# Charge and Grease on One Small Face: A Nanobody Against an HTH Domain

Some binding sites are greasy, some are charged, and this one is both. The target is an HTH cro/C1-type domain-containing protein from Halobacillus. The face in question is mostly helical: Leu20, Ile22, Leu24 and Leu64 offer oily surface, while Glu23 and Glu70 carry negative charge among them. Gln16 adds a polar spot, and a loop edge brings Gly25, Lys65 and Val66, so a positive charge sits close by too. A binder has to cover the grease without leaving the charged groups unanswered.

Target sequence: MTSYFDDQVRKTIGRQIRNLRIELGLSQEELAFRVGIDRTYIGRIERGIANPKASLIYRMAYELKVEPAEIYVPIDEKPD

The binder is a nanobody, a single antibody domain that reads its target mainly through three loops, CDR1, CDR2 and CDR3. Residues are numbered sequentially along each chain.

Starting nanobody: EVQLVESGGGLVQAGGSLRLSCVASGIIIRNSRMAWYRQPPGNERDWVATIVGDTINYADSVKGRFTVSRDNAKNTLYLQMNSLEPEDTATYYCWDRRNKIWGQGTLVTVSS

Co-folded model of the target and the binder:
């Protein structure tokens, strides 16, 4: 139960980051360069595999031209 | 209340042109992060273009054929579509990032 919730959180955040990046016409390499991290790590974040620290979320929000709250969107889960 | 209303869709021959409009109310589009998306029949919505301030970004599939502009006095966002291909057939939506509001969509059908 807890690991399923954590997986959904990571996937939700990752999908939002990808959507925000694509809206700006940025490649994963371009975002990684601006944020100062490895492109492979951007890919893992976007797929919901990596669990980025809050400080990294703030840096990504800055480079994606949004407030951090726009990355923390509601989890779109179907009701039980 | 924020509202976005798209118009200008229709049937057009391949190679033709069409201009879509998105009239906004409840927001001032000059300062908004807005985008055009499209949803081909039976598929998910795909990003087309985004305008943020004076910066406009396009999906690779539409670069050079589509142009975004806005008229701040009319609070309207435009999508000029040239050299249309059958693959451009979709319902086109405008999107306001800040309020997370979609318009109702306008259907564009490109026939060969």
């Amino acid at each position: 139960m807890t690991s399923y919730f954590d997986d959904q959180v990571r996937k939700t955040i990752g999908r939002q980051i990808r959507n925000l990046r694509i809206e700006l016409g940025l490649s994963q390499e371009e975002l990684a360069f601006r944020v100062g991290i490895d492109r492979t790590y951007i890919g893992r974040i976007e797929r919901g595999i990596a669990n980025p620290k809050a400080s990294l979320i703030y840096r990504m929000a800055y480079e994606l031209k949004v407030e951090p709250a726009e990355i923390y969107v509601p989890i779109d889960e179907k009701p039980d | 209340e924020v509202q976005l209303v798209e118009s200008g869709g229709g049937l057009v021959q391949a190679g033709g042109s069409l201009r879509l409009s998105c009239v906004a109310s409840g927001i001032i589009i000059r300062n908004s992060r807005m985008a055009w998306y499209r949803q081909p029949p039976g598929n998910e919505r795909d990003w087309v273009a985004t305008i943020v301030g004076d910066t406009i970004n396009y999906a690779d599939s539409v670069k050079g054929r589509f142009t975004v502009s806005r008229d701040n006095a009319k609070n309207t966002l435009y999508l000029q579509m040239n050299s249309l291909e059958p693959e451009d057939t979709a319902t086109y939506y405008c999107w306001d990032r800040r309020n997370k509001i979609w318009g109702q969509g306008t259907l564009v059908t490109v026939s060969s």

The structures and the binding effects described here are all computed, and however plausible they look, none has been measured. The starting design has no well-defined modelled placement on the target. Each trial applies one or two substitutions to the template, meaning the best design so far. A variant becomes the new template only if it is predicted to bind better.

## Trial 1: Arg33→Lys with Asn57→Ile

How does combining Arg33→Lys in CDR1 with Asn57→Ile in CDR2 change affinity for the target? It probably lowers it, so the starting design stays as the template.

The first substitution keeps a positive charge but trades arginine's broad, flat head for lysine's single amine. The second swaps a polar side chain for a greasy one. Neither the template nor the variant has a reliable modelled pose, so no contacts explain the drop, and the pair can't be split into separate effects.

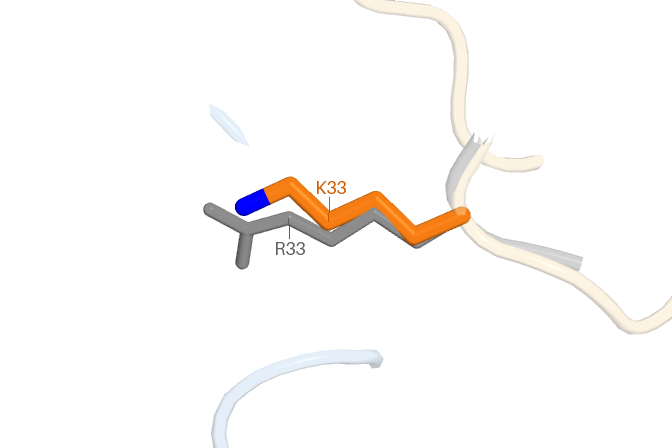
Close-up of binder Arg33→Lys, with the old side chain in gray and the new one in orange; no target residue, which would be blue, is close enough to be drawn. In every panel, a dashed line is a polar contact in that particular model; the text goes by what most predictions agree on, which may be fewer bonds.

## Trial 2: Arg98→Tyr

Would you classify the Arg98→Tyr variant as affinity-enhancing, affinity-reducing, or neutral toward the target? The prediction is affinity-reducing, and the template is unchanged.

Position 98 lies in CDR3. The substitution removes a positive charge and puts in an aromatic ring with a hydroxyl group. The model places neither version dependably, so it can't say what Arg98 was doing or what Tyr98 fails to do.

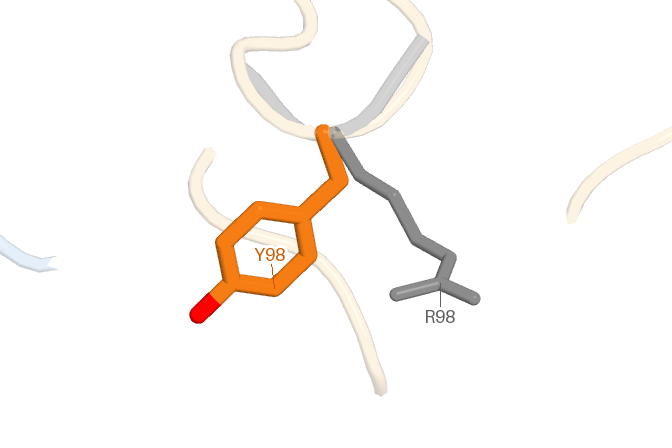
Close-up of binder Arg98→Tyr, with no target residue close enough to be drawn.

## Trial 3: Asn31→Ser

Does Asn31→Ser, in CDR1, weaken binding? Yes, it is predicted to, and the template carries on as before.

This is a modest change, from one small polar side chain to a smaller one. Serine can still form hydrogen bonds, but it lacks asparagine's amide and some of its reach. With no trustworthy pose before or after, the contacts leave this result unexplained.

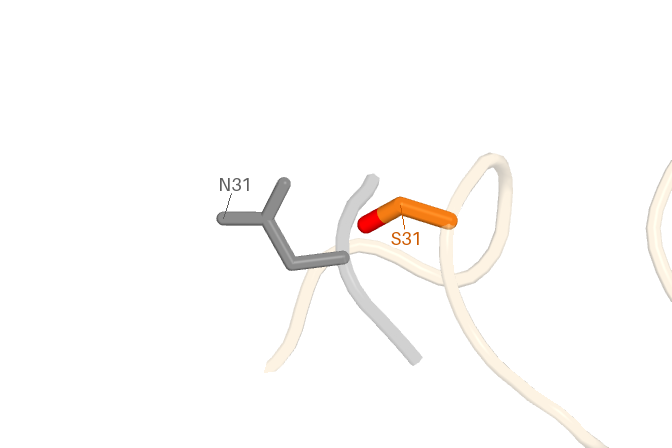
Close-up of binder Asn31→Ser, with no target residue close enough to be drawn.

## Trial 4: Asn57→Leu

What does Asn57→Leu do to affinity for the target? It probably lowers it, and the template stays put.

Here position 57 in CDR2 changes alone. Leucine is about as large as asparagine but purely greasy, so the test is mostly one of polarity. On a target face rich in leucine, extra grease might sound attractive, yet the prediction goes the other way. The pose remains undefined in both versions, so the reason stays open.

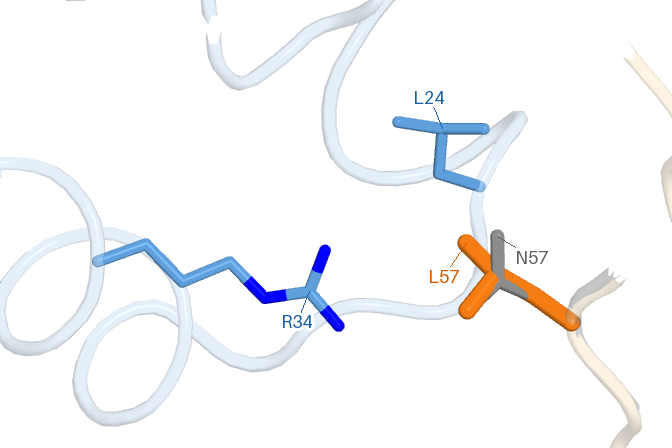
Close-up of binder Asn57→Leu, with target residues Leu24 and Arg34 drawn.

## Trial 5: Thr50→Ser with Asn57→Ile

Is the variant carrying Thr50→Ser and Asn57→Ile, both in CDR2, best classed as affinity-enhancing, affinity-reducing, or neutral? Affinity-reducing, according to the prediction, so neither substitution is kept.

Thr50→Ser trims a methyl group and keeps the hydroxyl, while Asn57→Ile again replaces a polar group with a branched, greasy one. The two arrive together, so the loss can't be assigned to either. Nor do contacts help, since no dependable pose exists on either side of the change.

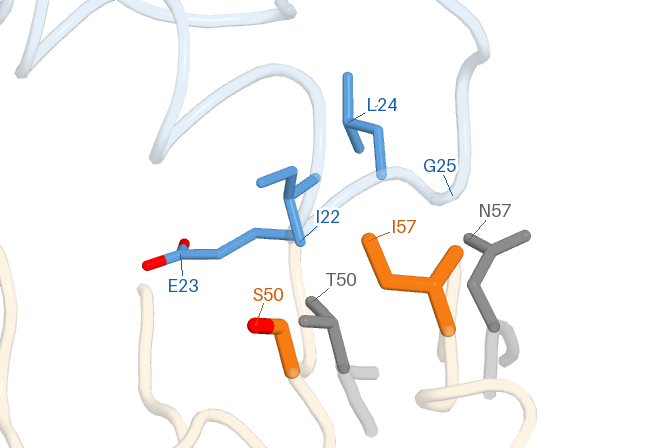
Close-up of binder Thr50→Ser and Asn57→Ile, with target residues Ile22, Glu23, Leu24 and Gly25 drawn.

## Trial 6: Asn57→Arg with Arg98→Asn

Does pairing Asn57→Arg in CDR2 with Arg98→Asn in CDR3 weaken binding? Yes, the variant is predicted to bind less well, and the template holds.

In effect, this pair moves a positive charge from CDR3 to CDR2. The binder's overall charge is the same, but its distribution is not. Without a settled pose, it is impossible to say whether the new arginine, the lost one, or both matter.

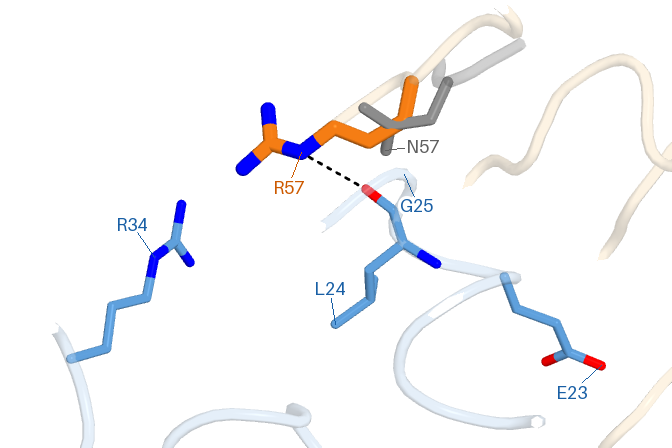
Close-up of binder Asn57→Arg, with target residues Glu23, Leu24 and Gly25 among those drawn.

## Trial 7: Val52→Ile

How does Val52→Ile, in CDR2, change affinity for the target? It probably raises it, and by a large margin. Ile52 is carried forward into the new template.

The substitution adds a single carbon to a greasy side chain. The model now gives the nanobody a defined placement, in which Ile52 lightly brushes the target's Leu24 and Lys65. A slightly larger hydrophobic side chain may suit this spot, but such faint contact doesn't account for so large a predicted gain.

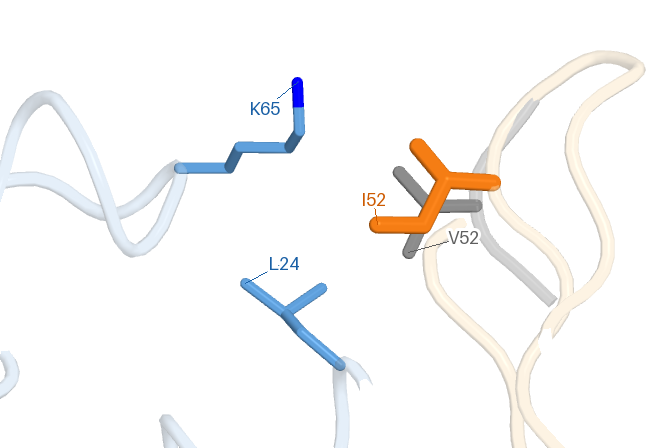
Close-up of binder Val52→Ile, with target residues Leu24 and Lys65 drawn.

## Trial 8: Arg33→Tyr with Thr50→Arg

Classify the variant with Arg33→Tyr in CDR1 and Thr50→Arg in CDR2: affinity-enhancing, affinity-reducing, or neutral? Strongly affinity-reducing, by prediction, so the template keeps Arg33 and Thr50.

In the template, Arg33 is busy. Its side chain hydrogen-bonds to the backbone of the target's Leu20 and Leu64, forms a salt bridge with Glu23 and lies against Leu24. The Thr50 side chain hydrogen-bonds to the backbone of Glu23 and also touches that residue. The variant has no reliable pose. Tyrosine lacks the charge needed to pair with Glu23, which may contribute, but the substitutions come together and their shares are unknown.

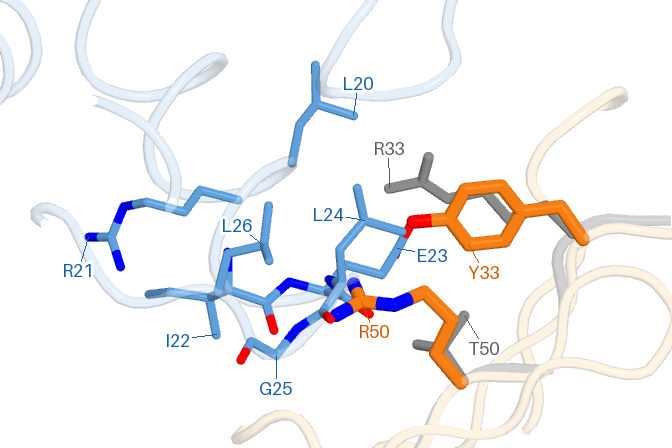
Close-up of binder Arg33→Tyr and Thr50→Arg, laid onto the earlier design's pose, with target residues Leu20, Glu23 and Leu24 among those drawn.

## Trial 9: Arg30→Ser with Ile56→Ala

Does swapping in Arg30→Ser (CDR1) and Ile56→Ala (CDR2) weaken binding? No, it is predicted to strengthen it. Ser30 and Ala56 both join the template.

Both substitutions shorten a side chain, and neither position makes a lasting contact with the target before or after. The differences appear elsewhere: the binder's Arg33 and Tyr37 now rest against the target's Glu23, while Thr50 loses its touch there but keeps its hydrogen bond. These mixed shifts don't clearly explain the gain, and the pair must share the credit.

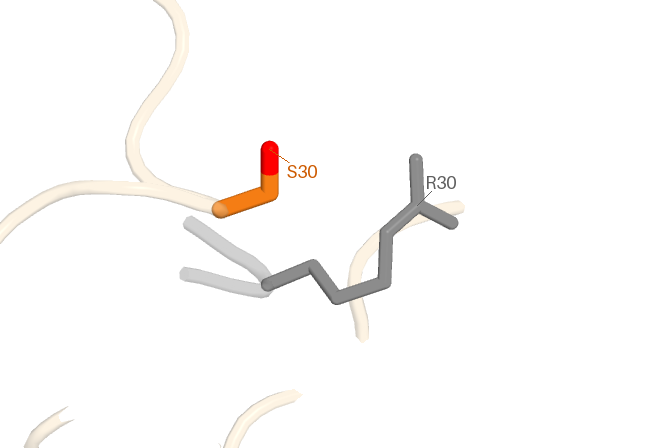
Close-up of binder Arg30→Ser, with no target residue close enough to be drawn.

## Trial 10: Arg98→Tyr

How does Arg98→Tyr change affinity when made in the current template? It probably raises it, and Tyr98 is carried forward.

The same substitution was predicted to hurt in the starting design, which had no defined pose. Now there is one. Arg98 makes no consistent contact with the target, whereas the Tyr98 side chain hydrogen-bonds to the backbone of Lys65. The binder's Ile52 also settles against Lys65. The new hydrogen bond is a plausible contributor to the gain. The wider lesson is that a substitution's predicted effect can depend on the design around it.

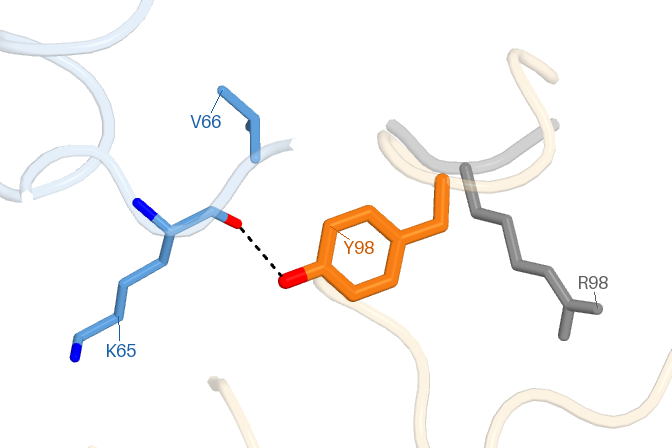
Close-up of binder Arg98→Tyr, with target residues Lys65 and Val66 drawn.

## Trial 11: Lys100→Asp

Should Lys100→Asp, in CDR3, be classed as affinity-enhancing, affinity-reducing, or neutral? Affinity-reducing, with a large predicted loss, so Lys100 stays in the template.

Lys100 forms a salt bridge with the target's Glu70. Aspartate reverses the charge, putting a negative group where a positive one had been paired with a negative partner. Losing that attraction, and perhaps gaining repulsion, is a likely reason for the drop. The variant has no dependable pose.

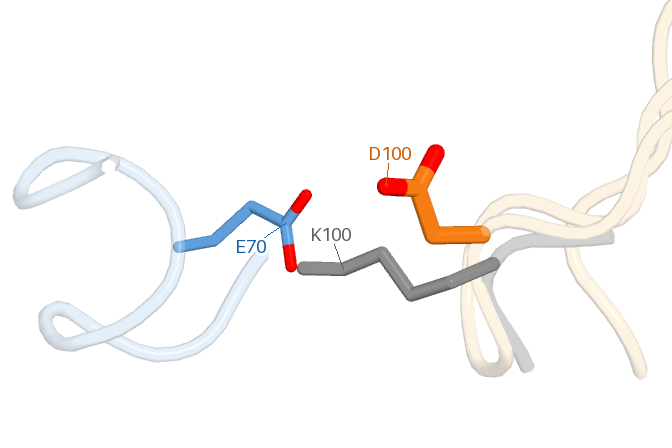
Close-up of binder Lys100→Asp, laid onto the earlier design's pose, with target residue Glu70 drawn.

## Trial 12: Arg33→Leu

Does Arg33→Leu weaken binding? Yes, and the predicted loss is large. The template retains Arg33.

This trial changes position 33 alone. Arg33 pairs with Glu23 through a salt bridge, hydrogen-bonds to the backbone of Leu20 and Leu64, and lies against Glu23 and Leu24. Leucine could still offer grease to Leu24, but its side chain has no charge and can't form hydrogen bonds. Losing those polar interactions probably matters here, and the model no longer finds a reliable placement.

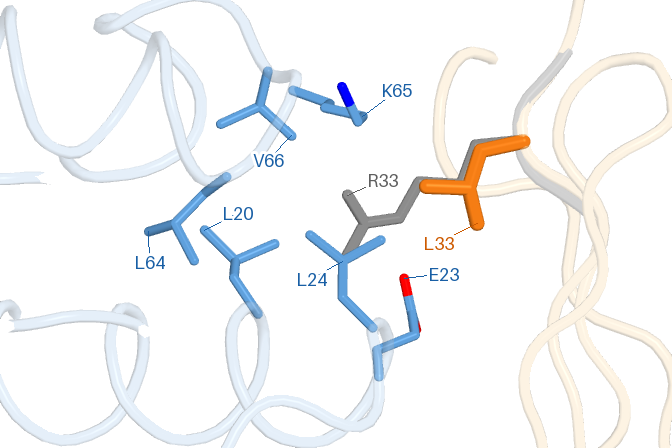
Close-up of binder Arg33→Leu, laid onto the earlier design's pose, with target residues Leu20, Glu23, Leu24 and Leu64 among those drawn.

## Trial 13: Tyr98→Trp

What does Tyr98→Trp do to affinity for the target? It probably lowers it, so Tyr98 remains in the template.

Both side chains are aromatic, but tryptophan is bulkier and has no hydroxyl. Trp98 loses the hydrogen bond to the Lys65 backbone and finds no stable contact in its place. Around it, the binder's Arg97 gains contact with Glu23, while Arg33 loses its packing there and Ile52 comes away from Lys65. The lost hydrogen bond is a reasonable suspect, and aromatic character alone doesn't seem to be enough.

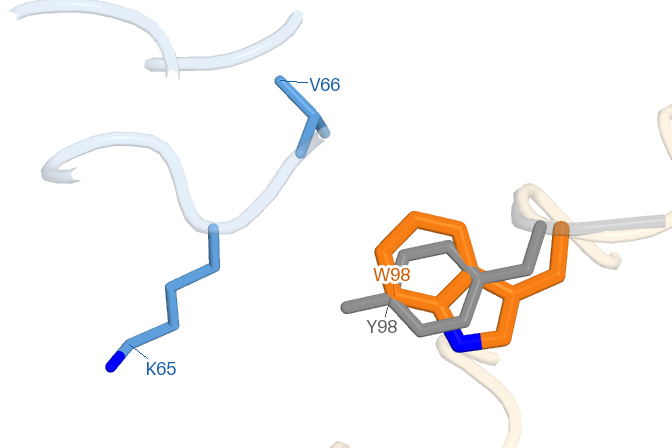
Close-up of binder Tyr98→Trp, with target residues Lys65 and Val66 drawn.

## Trial 14: Thr50→Phe with Tyr98→Glu

Where does the variant with Thr50→Phe and Tyr98→Glu belong: affinity-enhancing, affinity-reducing, or neutral? Affinity-reducing, and heavily so in the prediction. The template is unchanged.

Each original side chain hydrogen-bonds to the target's backbone, Thr50 at Glu23 and Tyr98 at Lys65. Phenylalanine can't replace the first of these bonds because its side chain has no polar group. Glutamate is polar but negatively charged and has no ring. No trustworthy pose survives, and the trial can't say which substitution does more harm.

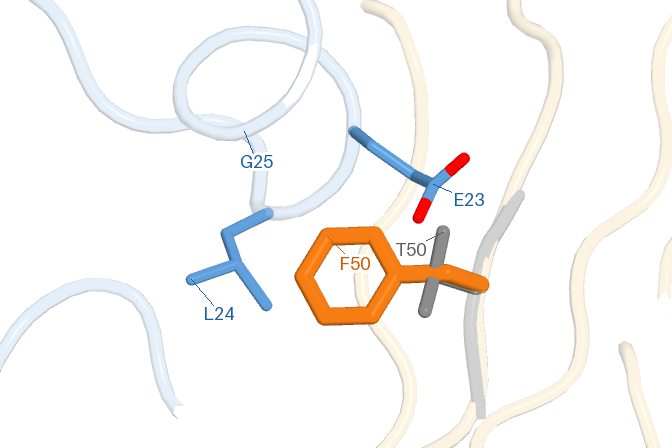
Close-up of binder Thr50→Phe, laid onto the earlier design's pose, with target residues Glu23, Leu24 and Gly25 drawn.

## Trial 15: Asn57→Asp with Tyr98→Gly

Does the combination of Asn57→Asp and Tyr98→Gly weaken binding? Yes, it is predicted to do so by a wide margin, and the template stays as it is.

Position 57 rests against the target's Leu24 with either side chain, although aspartate brings a negative charge. Glycine has no side chain, so the hydrogen bond from position 98 to the Lys65 backbone disappears, and Ile52 also loses its contact with Lys65. Those losses probably contribute, but the added charge at 57 can't be ruled out.

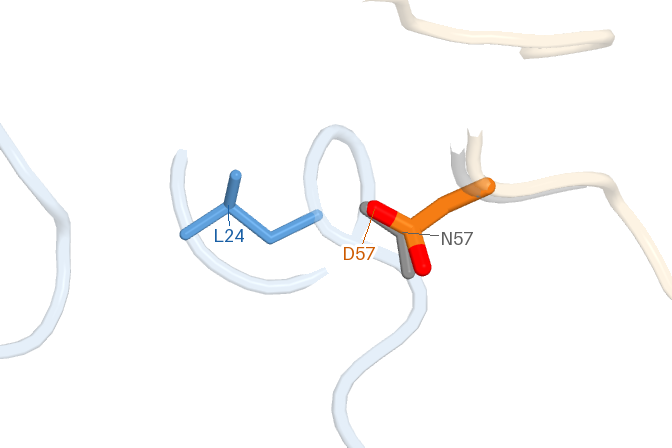
Close-up of binder Asn57→Asp, with target residue Leu24 drawn.

## Trial 16: Ile52→Phe

How does Ile52→Phe change affinity for the target? It probably lowers it sharply, so Ile52 stays.

Ile52 sits against the target's Lys65. Phenylalanine is also greasy, but it is larger and carries a flat ring, and the variant loses its defined pose. Since valine was predicted to be weaker than isoleucine here as well, the position may favor a particular size and shape rather than simply more grease.

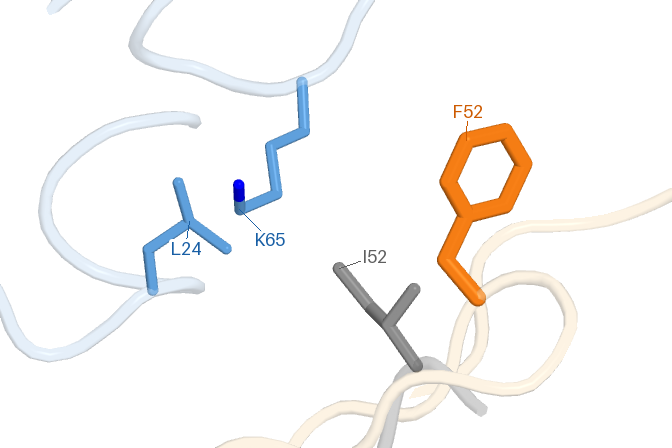
Close-up of binder Ile52→Phe, with target residues Leu24 and Lys65 drawn.

## Trial 17: Ala35→Ser

Is Ala35→Ser, in CDR1, affinity-enhancing, affinity-reducing, or neutral toward the target? Neutral, by prediction. With nothing gained, the template keeps Ala35.

Ala35 lies against the target's Glu23, and Ser35 touches the same residue more lightly. The two side chains are close in size, which may be why the small polar addition makes little difference.

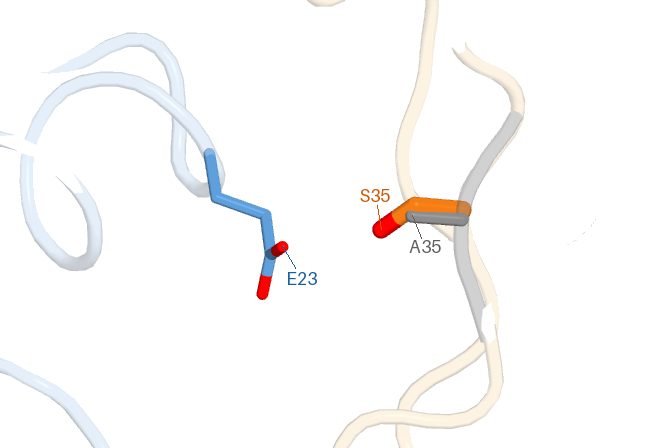
Close-up of binder Ala35→Ser, with target residue Glu23 drawn.

## The design that comes out on top

The best design overall is the template that entered the last trial. It carries Arg30→Ser, Val52→Ile, Ile56→Ala and Arg98→Tyr, and is predicted to bind far better than the starting nanobody.

Final nanobody: EVQLVESGGGLVQAGGSLRLSCVASGIIISNSRMAWYRQPPGNERDWVATIIGDTANYADSVKGRFTVSRDNAKNTLYLQMNSLEPEDTATYYCWDRYNKIWGQGTLVTVSS

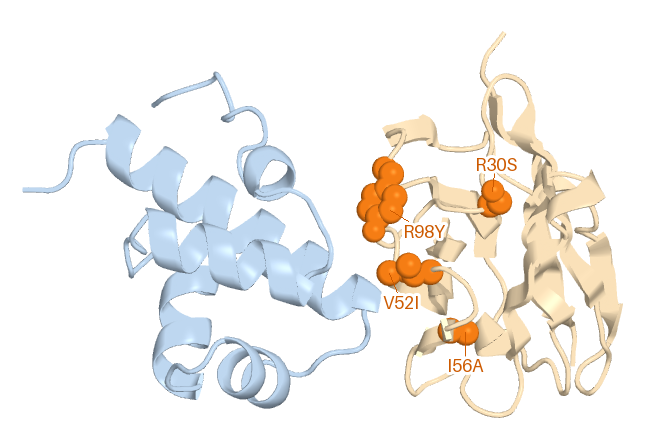
The whole final complex, with the target in pale blue, the binder in pale orange, and the side chains that differ from the start as orange spheres.

## What this target wants from a binder

The predictions favor positive charge aimed at the target's two glutamates. At position 33 they favor arginine, which meets Glu23 while hydrogen-bonding to the backbone of Leu20 and Leu64. Leucine alone is costly there, and lysine and tyrosine fare poorly in pairs. At position 100, lysine suits Glu70, and a negative charge is best avoided. Arg97 forms salt bridges with both glutamates in the final model, though no trial changes it.

Around Lys65, the predictions favor a medium-sized, branched, greasy side chain at position 52, with isoleucine ahead of both valine and phenylalanine. At position 98, tyrosine looks best once the pose is defined, probably helped by its hydrogen bond to the Lys65 backbone. Tryptophan is weaker, and glutamate and glycine appear only in losing pairs.

Position 50 seems to want a small side chain that can hydrogen-bond to the backbone of Glu23. That advice is tentative, because serine, arginine and phenylalanine were all tried alongside other changes. Asparagine is the safest choice at 57: leucine alone is predicted to be worse, as is every pair that alters this position.

Trp47 covers Ile22, Glu23, Leu24 and Gly25, while Tyr37 and Trp95 hydrogen-bond to Glu23. These contacts look worth keeping, though they too are untested. Position 35 tolerates either alanine or serine. Away from the contacts, small side chains at 30 and 56 help as a pair, for reasons the model doesn't make clear.